The target is a DinB-like domain-containing protein from Leptonema illini.

Target sequence: MTEYDPFPAGRYTKPDILTVQTVKTAAQRLAEFPAILRDVTQPLSDEQWKTKTLPGVWTVQQIVHHLADSHMNGMIRTKMALTEENPTIKPYDEGRWALLPDIDLPVSVSLELLDGIHRKWSHLFLHLDETQLNRTYYHPGDRATVSVAEQLFMYVHHGDHHLGFIKQLINAKSW

Starting binder sequence: MDEDYEDYSDDELIEIFAELMEERHGVSPENIENVFDYEEYYEFVVFVVRLMLERYGDELTPDEIMEEAAEQVYFYFFL

Backbone model:
């Protein structure tokens, strides 16, 4: 499908310079994300929820449940980095989680979970100083050390990326 | 420079990509086959790689494009 854009929110690139101000701006984007996702997805019918997005790997329903699972893990990792010295986080198996039976629940369950997660998570980021923002965790899947500040930008983009695919599907289907 | 990957078949690109995903992120072909419709996943992988070769070939080397594609797909599905 060459007419669809695989980067509807642009490519993720690691920010060169992270300041308290740029973090605060990103944290506000994180706070706003669940409402935006709800406005786009809540009106969809059951059939529309079960429609695969481009690239055809996950349905809209699977994406929304994945976002809740992913960002729950993300907030846990933020807290581990803030309370431990460069802890090794446990990667989770995103694809296998997306096949568990809770994916059959109404999408509203994960939208409500995201409300709580992003409210706590954004509040956390908004109250960190520069030293806390420079704390890290180690991701063995990435074989990389990730700062708390970088993590915020990664997850803001992650949300925008998935939302972009959902919006592309809605436009392509004229929903 | 385009010849590094321009003449590669889809299967050759998939093999290189899968090696990078395993090397950089620990994501094996078995992980993919157990979890996703692997044809759809790898169709998306090829689509991303070829689009990036077309779109970013003036900025990045073919090896850099393949590495970036692995990062973006990992970010999309495994973050």
């Amino acid at each position: 499908m060459t007419e669809y854009d695989p980067f509807p929110a642009g490519r993720y690139t690691k920010p060169d310079i992270l300041t308290v101000q740029t973090v605060k701006t990103a944290a506000q984007r994180l706070a706003e994300f669940p409402a935006i996702l709800r406005d786009v997805t809540q009106p969809l019918s059951d059939e529309q929820w079960k429609t695969k997005t481009l690239p055809g790997v996950w349905t809209v329903q699977q994406i929304v449940h994945h976002l809740a699972d992913s960002h729950m893990n993300g907030m846990i990792r933020t807290k581990m980095a803030l309370t431990e010295e460069n802890p090794t986080i446990k990667p989770y198996d995103e694809g296998r989680w997306a096949l568990l039976p809770d994916i059959d629940l109404p999408v509203s369950v994960s939208l409500e979970l995201l409300d709580g997660i992003h409210r706590k998570w954004s509040h956390l980021f908004l109250h960190l100083d520069e030293t806390q923002l420079n704390r890290t965790y180690y991701h063995p899947g990435d074989r990389a050390t990730v700062s708390v500040a970088e993590q915020l930008f990664m997850y803001v983009h992650h949300g925008d990326h998935h939302l972009g695919f959902i919006k592309q599907l809605i436009n392509a289907k004229s929903w | 420079m385009d010849e590094d990957y321009e003449d590669y078949s889809d299967d050759e690109l998939i093999e290189i990509f899968a090696e990078l995903m395993e090397e950089r992120h620990g994501v094996s072909p078995e992980n993919i086959e157990n979890v996703f419709d692997y044809e759809e996943y790898y169709e998306f992988v090829v689509f991303v790689v070829r689009l990036m070769l077309e779109r970013y070939g003036d900025e990045l080397t073919p090896d850099e494009i393949m590495e970036e594609a692995a990062e973006q797909v990992y970010f999309y599905f495994f973050l």

Everything said here about binding, structures and outcomes alike, comes from computational prediction rather than measurement.

The first mutant makes F44I and F75W in the starting binder, the initial template, and predicted affinity decreases. Binder F44 lies against target P6, P55 and F165, while F75 nestles among target Y12, M154, H157 and H158. Tryptophan may be too bulky there, but the mutant cannot be placed reliably, so the cause is uncertain.

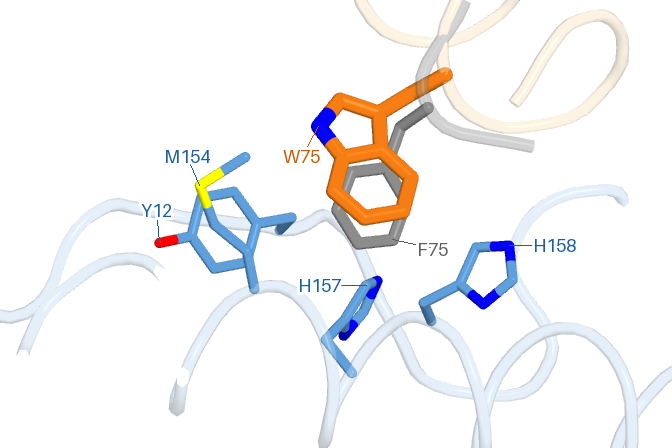
F75W beside target Y12, M154, H157 and H158, with the old side chain gray, the new one orange and target residues blue. Dashes in these pictures mark polar contacts in a single prediction; the text follows the consensus of the predictions, so the two can differ.

With F47K and Y76H, predicted affinity increases greatly. In binder helix 3, K47 keeps only Y4 of the phenylalanine's partners at the target's N-terminus. In helix 4, H76 preserves the tyrosine's contacts with target H161, H162 and F165 and adds a hydrogen bond to H161. That bond plausibly helps, though neither change is tested alone. This mutant becomes the template.

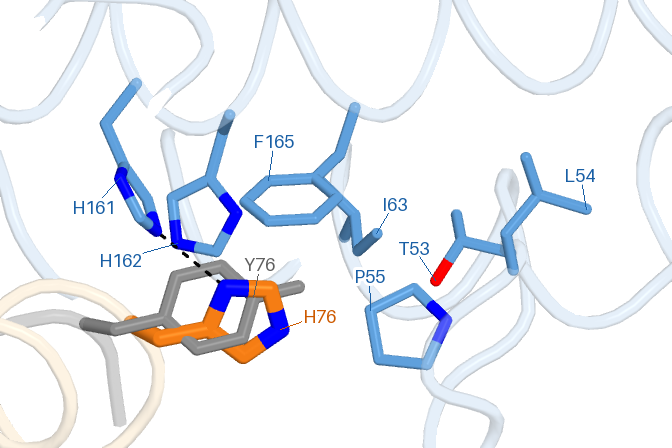
Y76H with nearby target residues, including H161, H162 and F165.

N34R with Y38I sharply decreases predicted affinity. Binder N34 only grazes target R96, whereas R34 presses against it in this pose, bringing positive charges together. Neither side chain at binder position 38 has a steady partner, so direct contacts cannot reveal its share of the loss. Both changes are dropped.

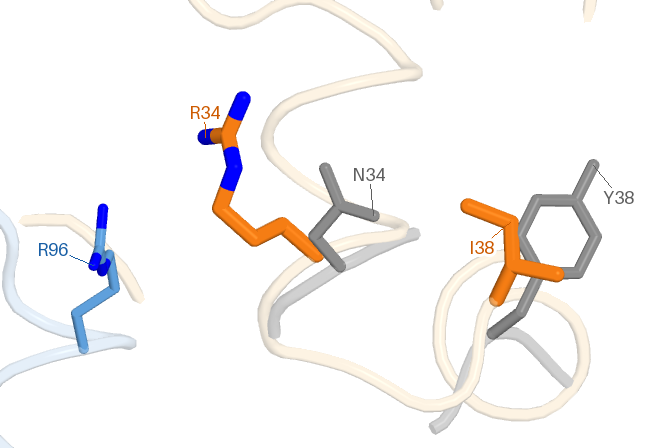
N34R and Y38I, shown with target R96.

Pairing S28T with Y38I also brings a large decrease in predicted affinity. Neither loop position holds the target before or after, yet binder G26 and E40 lose hydrogen bonds to the backbone of target G141 and V57. Beta-branched side chains may disturb these loops indirectly.

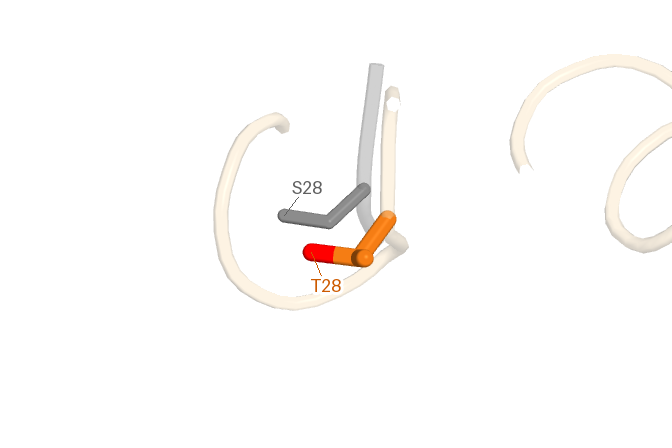
S28T, with no target residue near enough to draw.

Y74K and L79V leave predicted affinity essentially unchanged. Binder position 74 trades a hydrogen bond to target D142 for a salt bridge. The terminal V79 loses target M154, but its backbone still bonds to target S70 and Y92 and now also to E94. Gains and losses may cancel, and the template stays.

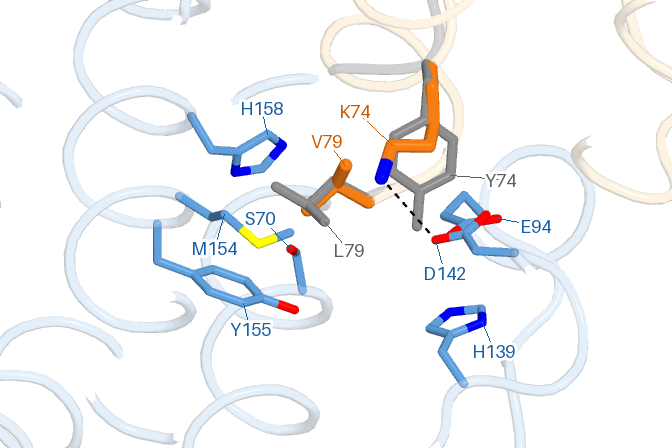
L79V and Y74K among target residues including S70, E94, D142 and M154.

Predicted affinity decreases steeply with R55N and F77M. The short, neutral N55 gives up the binder's salt bridge to target D5, and M77 reaches target V57 but no longer W58. Lost charge pairing, reduced packing or both could be responsible.

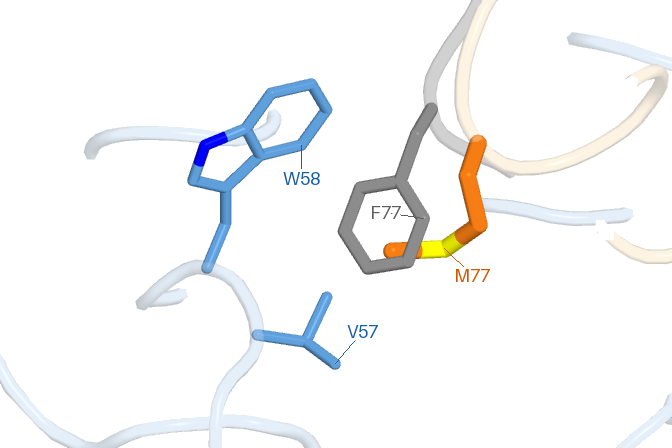
F77M next to target V57 and W58.

The mutant carrying G26N and L79I shows a decrease in predicted affinity. Binder N26 gains a hydrogen bond to target R143 but loses the glycine's backbone bond to target G141, perhaps because the loop is less flexible. I79 makes the same contacts as the earlier valine, which casts suspicion on G26N.

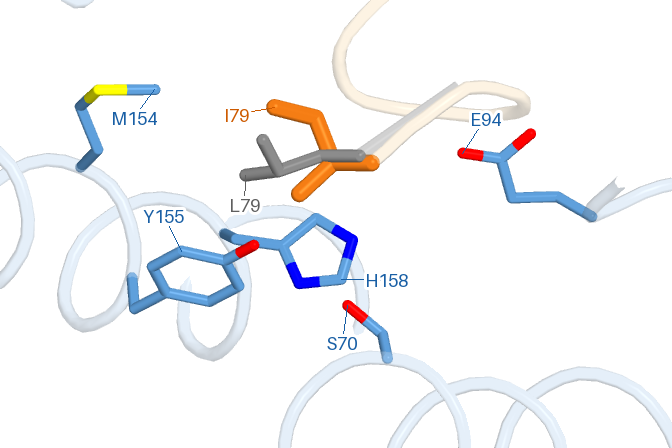
L79I with target S70, E94, M154, Y155 and H158.

F75T and H76F together decrease predicted affinity severely, and no dependable binding mode emerges. Threonine probably underfills the pocket formed by target Y12, M154, H157 and H158, while a phenylalanine side chain cannot reproduce the hydrogen bond from binder H76 to target H161.

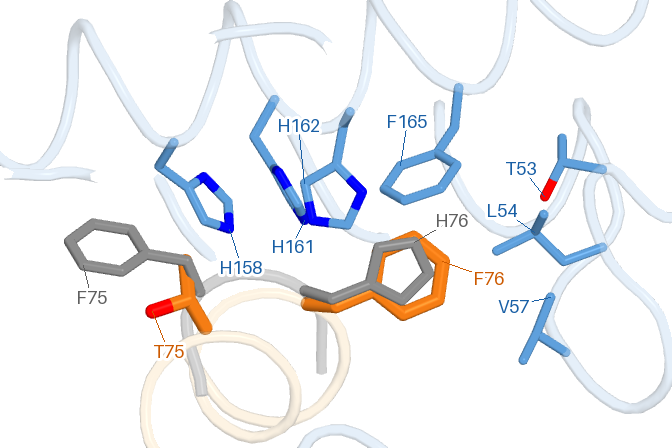
H76F and F75T near target residues including H158, H161, H162 and F165.

When N34R is combined with E68A, predicted affinity increases. Binder A68 gives up the salt bridge to target R11 and touches F7 instead. The binder shifts, and its R34 now pairs with target D93. Binder E22, S28 and Y38 also engage target R143, G141 and L99, respectively. The value of arginine at 34 thus seems to depend on the pose and the accompanying change. This is the new template.

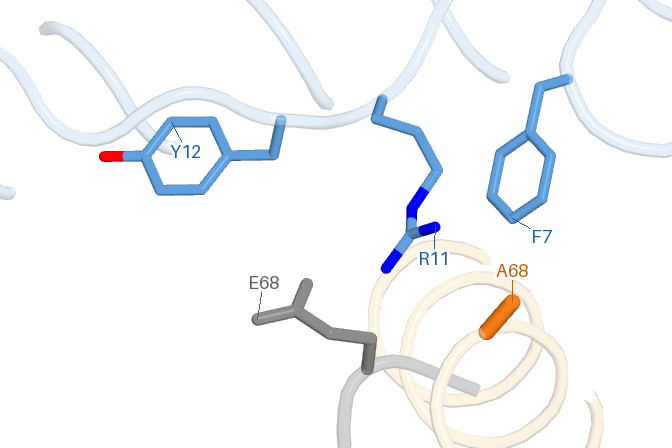
E68A beside target F7, R11 and Y12.

A large decrease in predicted affinity follows R34Q and Y38S. Neutral Q34 cannot keep the salt bridge to target D93, and the small S38 no longer reaches target L99. Nearby binder Y41 also lets go of target W58 and G95, suggesting that this stretch holds on as a unit.

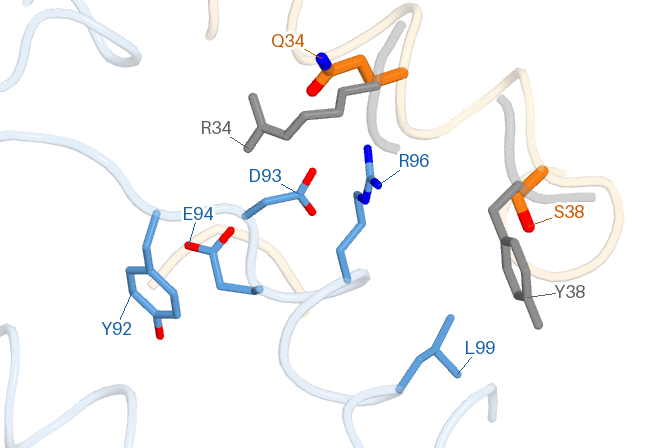
R34Q and Y38S with target Y92, D93, E94, R96 and L99.

S28T plus the reversion R34N decreases predicted affinity. Binder T28 lacks the serine's backbone bond to target G141, and N34 merely brushes target R96 instead of pairing with D93. Binder E22 and Y38 lose their recent contacts too, as though the shifted pose were coming undone.

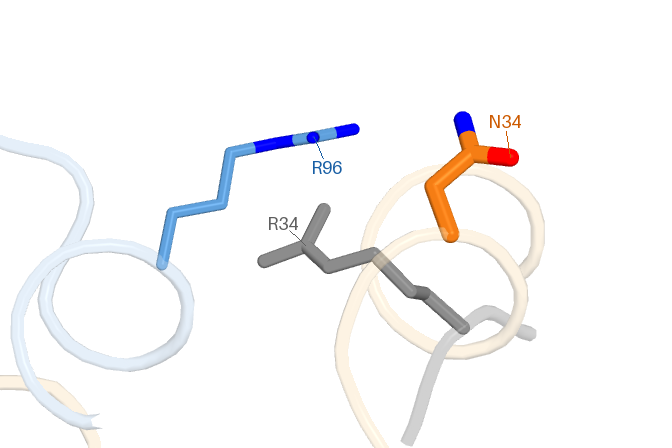
R34N near target R96, with the old binder superposed on the new pose.

For E22D with M52R, predicted affinity decreases strongly. In the template, binder E22 pairs with target R143 and M52 rests on target P6 and F7. Aspartate may fall short of its partner, and arginine would bring charge to a nonpolar patch, but the mutant's pose is too uncertain to confirm either idea.

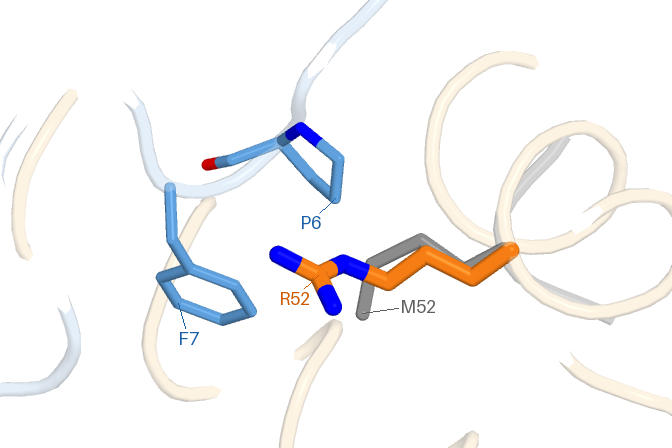
M52R by target P6 and F7, with the mutant overlaid on the template's pose.

R55M and Y74N cause a marked decrease in predicted affinity. Binder M55 loses the arginine's hydrogen bond to target T2. N74 scarcely reaches target D142, where tyrosine makes a hydrogen bond while also touching M154. The pose moves, possibly because both polar anchors are gone.

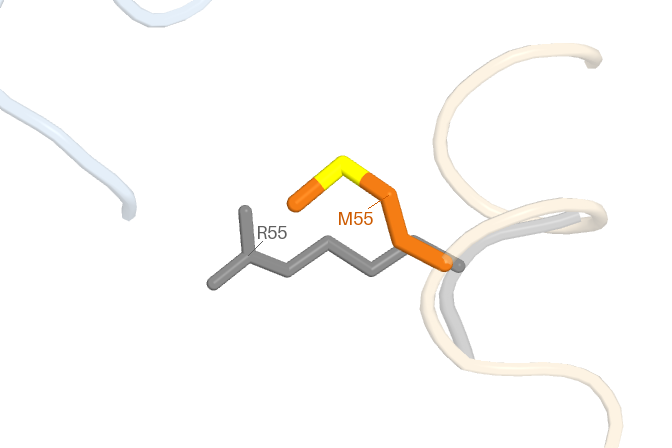
R55M, with the old binder superposed on the new pose and no target residue within drawing range.

Predicted affinity decreases with Y41M and H76S. Binder Y41, in helix 3, covers target V57, W58 and G95 and hydrogen-bonds to W58 and the G95 backbone; methionine retains only V57. S76 keeps the histidine's hydrogen bonds but not its packing against target H162. Losing either ring could account for the result.

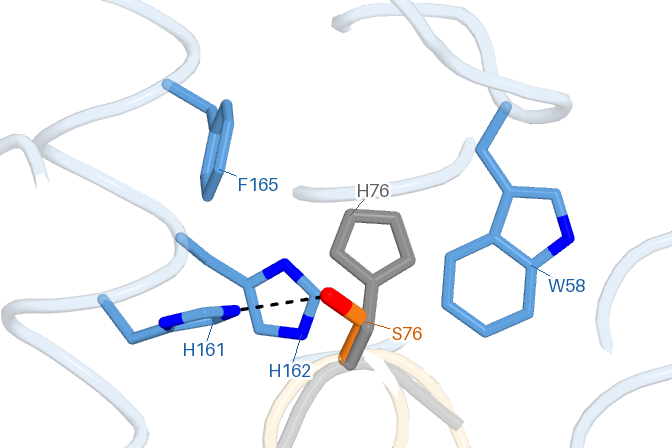
H76S with target W58, H161, H162 and F165.

Combining E71A with F75L decreases predicted affinity substantially. Alanine removes binder E71's salt bridge to target R11, its bond to the Y12 backbone and its contact with F7. L75 still meets target H157, H158 and H161 but misses Y12 and M154. The pose shifts, and helix 4 appears less firmly seated.

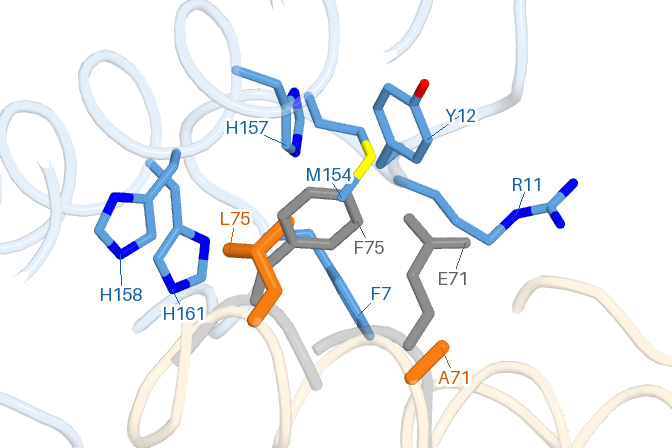
F75L and E71A among target residues including F7, R11, Y12 and M154.

With Y41M and Y74W, predicted affinity decreases sharply. Binder M41 again holds only target V57, while W74 touches target M154 but loses D142. The drop exceeds that of the other Y41M mutant, suggesting that Y74W costs more than H76S, perhaps through the missing D142 hydrogen bond.

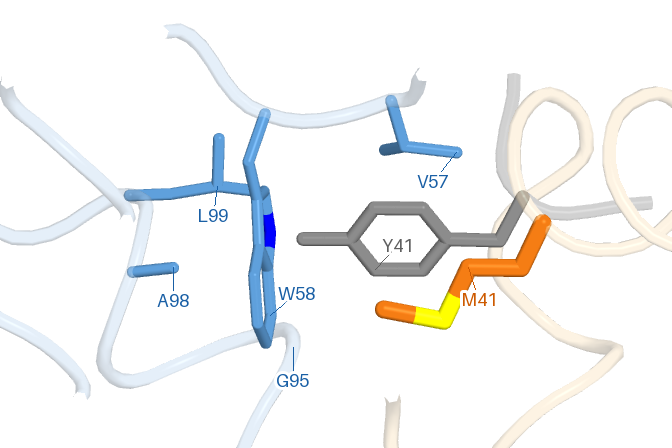
Y41M facing target V57, W58, G95, A98 and L99.

N31R and F77L increase predicted affinity. In binder helix 2, R31 replaces a hydrogen bond to the target's G141 backbone with salt bridges to target E94 and D142. L77 releases target V57 but, unlike the earlier methionine, keeps W58. The added charge pairing is a likely contributor, although the changes are not separated. Both are kept.

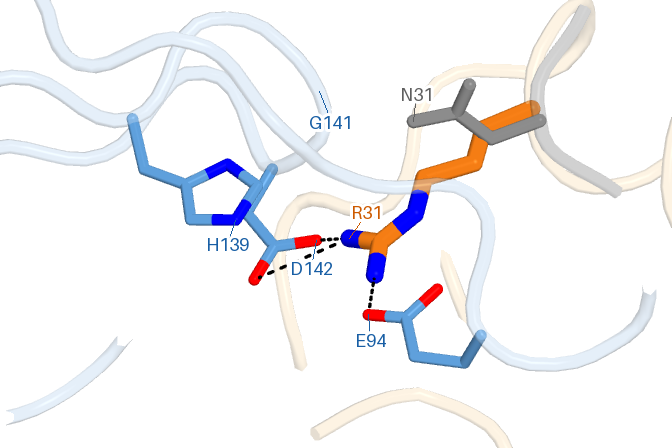
N31R with target E94, H139, G141 and D142.

This last template is the best design overall, with predicted affinity far above that of the start. It carries N31R, N34R, F47K, E68A, Y76H and F77L.

Final binder sequence: MDEDYEDYSDDELIEIFAELMEERHGVSPERIERVFDYEEYYEFVVKVVRLMLERYGDELTPDEIMEAAAEQVYFHLFL

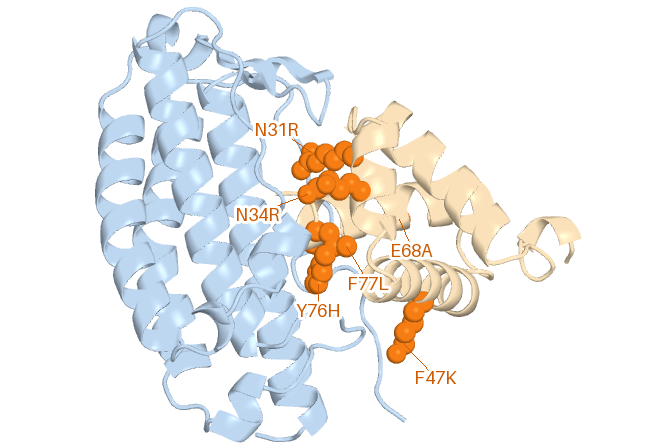
The final complex, with the target pale blue, the binder pale orange and side chains that differ from the start as orange spheres.

The predictions favor a binder whose helix 4 sits against the target's histidine-rich helix. On the binder, that means phenylalanine at 75, histidine at 76 to bond with target H161, and a nonpolar residue at 77 that reaches target W58. Position 74 suits a partner for target D142, such as tyrosine or lysine, while position 79 bonds through its backbone. Binder E71 pairs with target R11, and M52 and A68 cover the nonpolar patch at target P6 and F7.

Elsewhere, the models favor binder arginines at 31 and 34 facing the target's acidic D93, E94 and D142, glutamate at 22 opposite target R143, and tyrosines at 38 and 41 against target L99 and W58. Because changes come in pairs, individual warnings are tentative, but the predictions argue against replacing binder F75, Y38, Y41 or R55, putting threonine at 28, adding charge at 52, or removing the polar contacts at 71 and 74.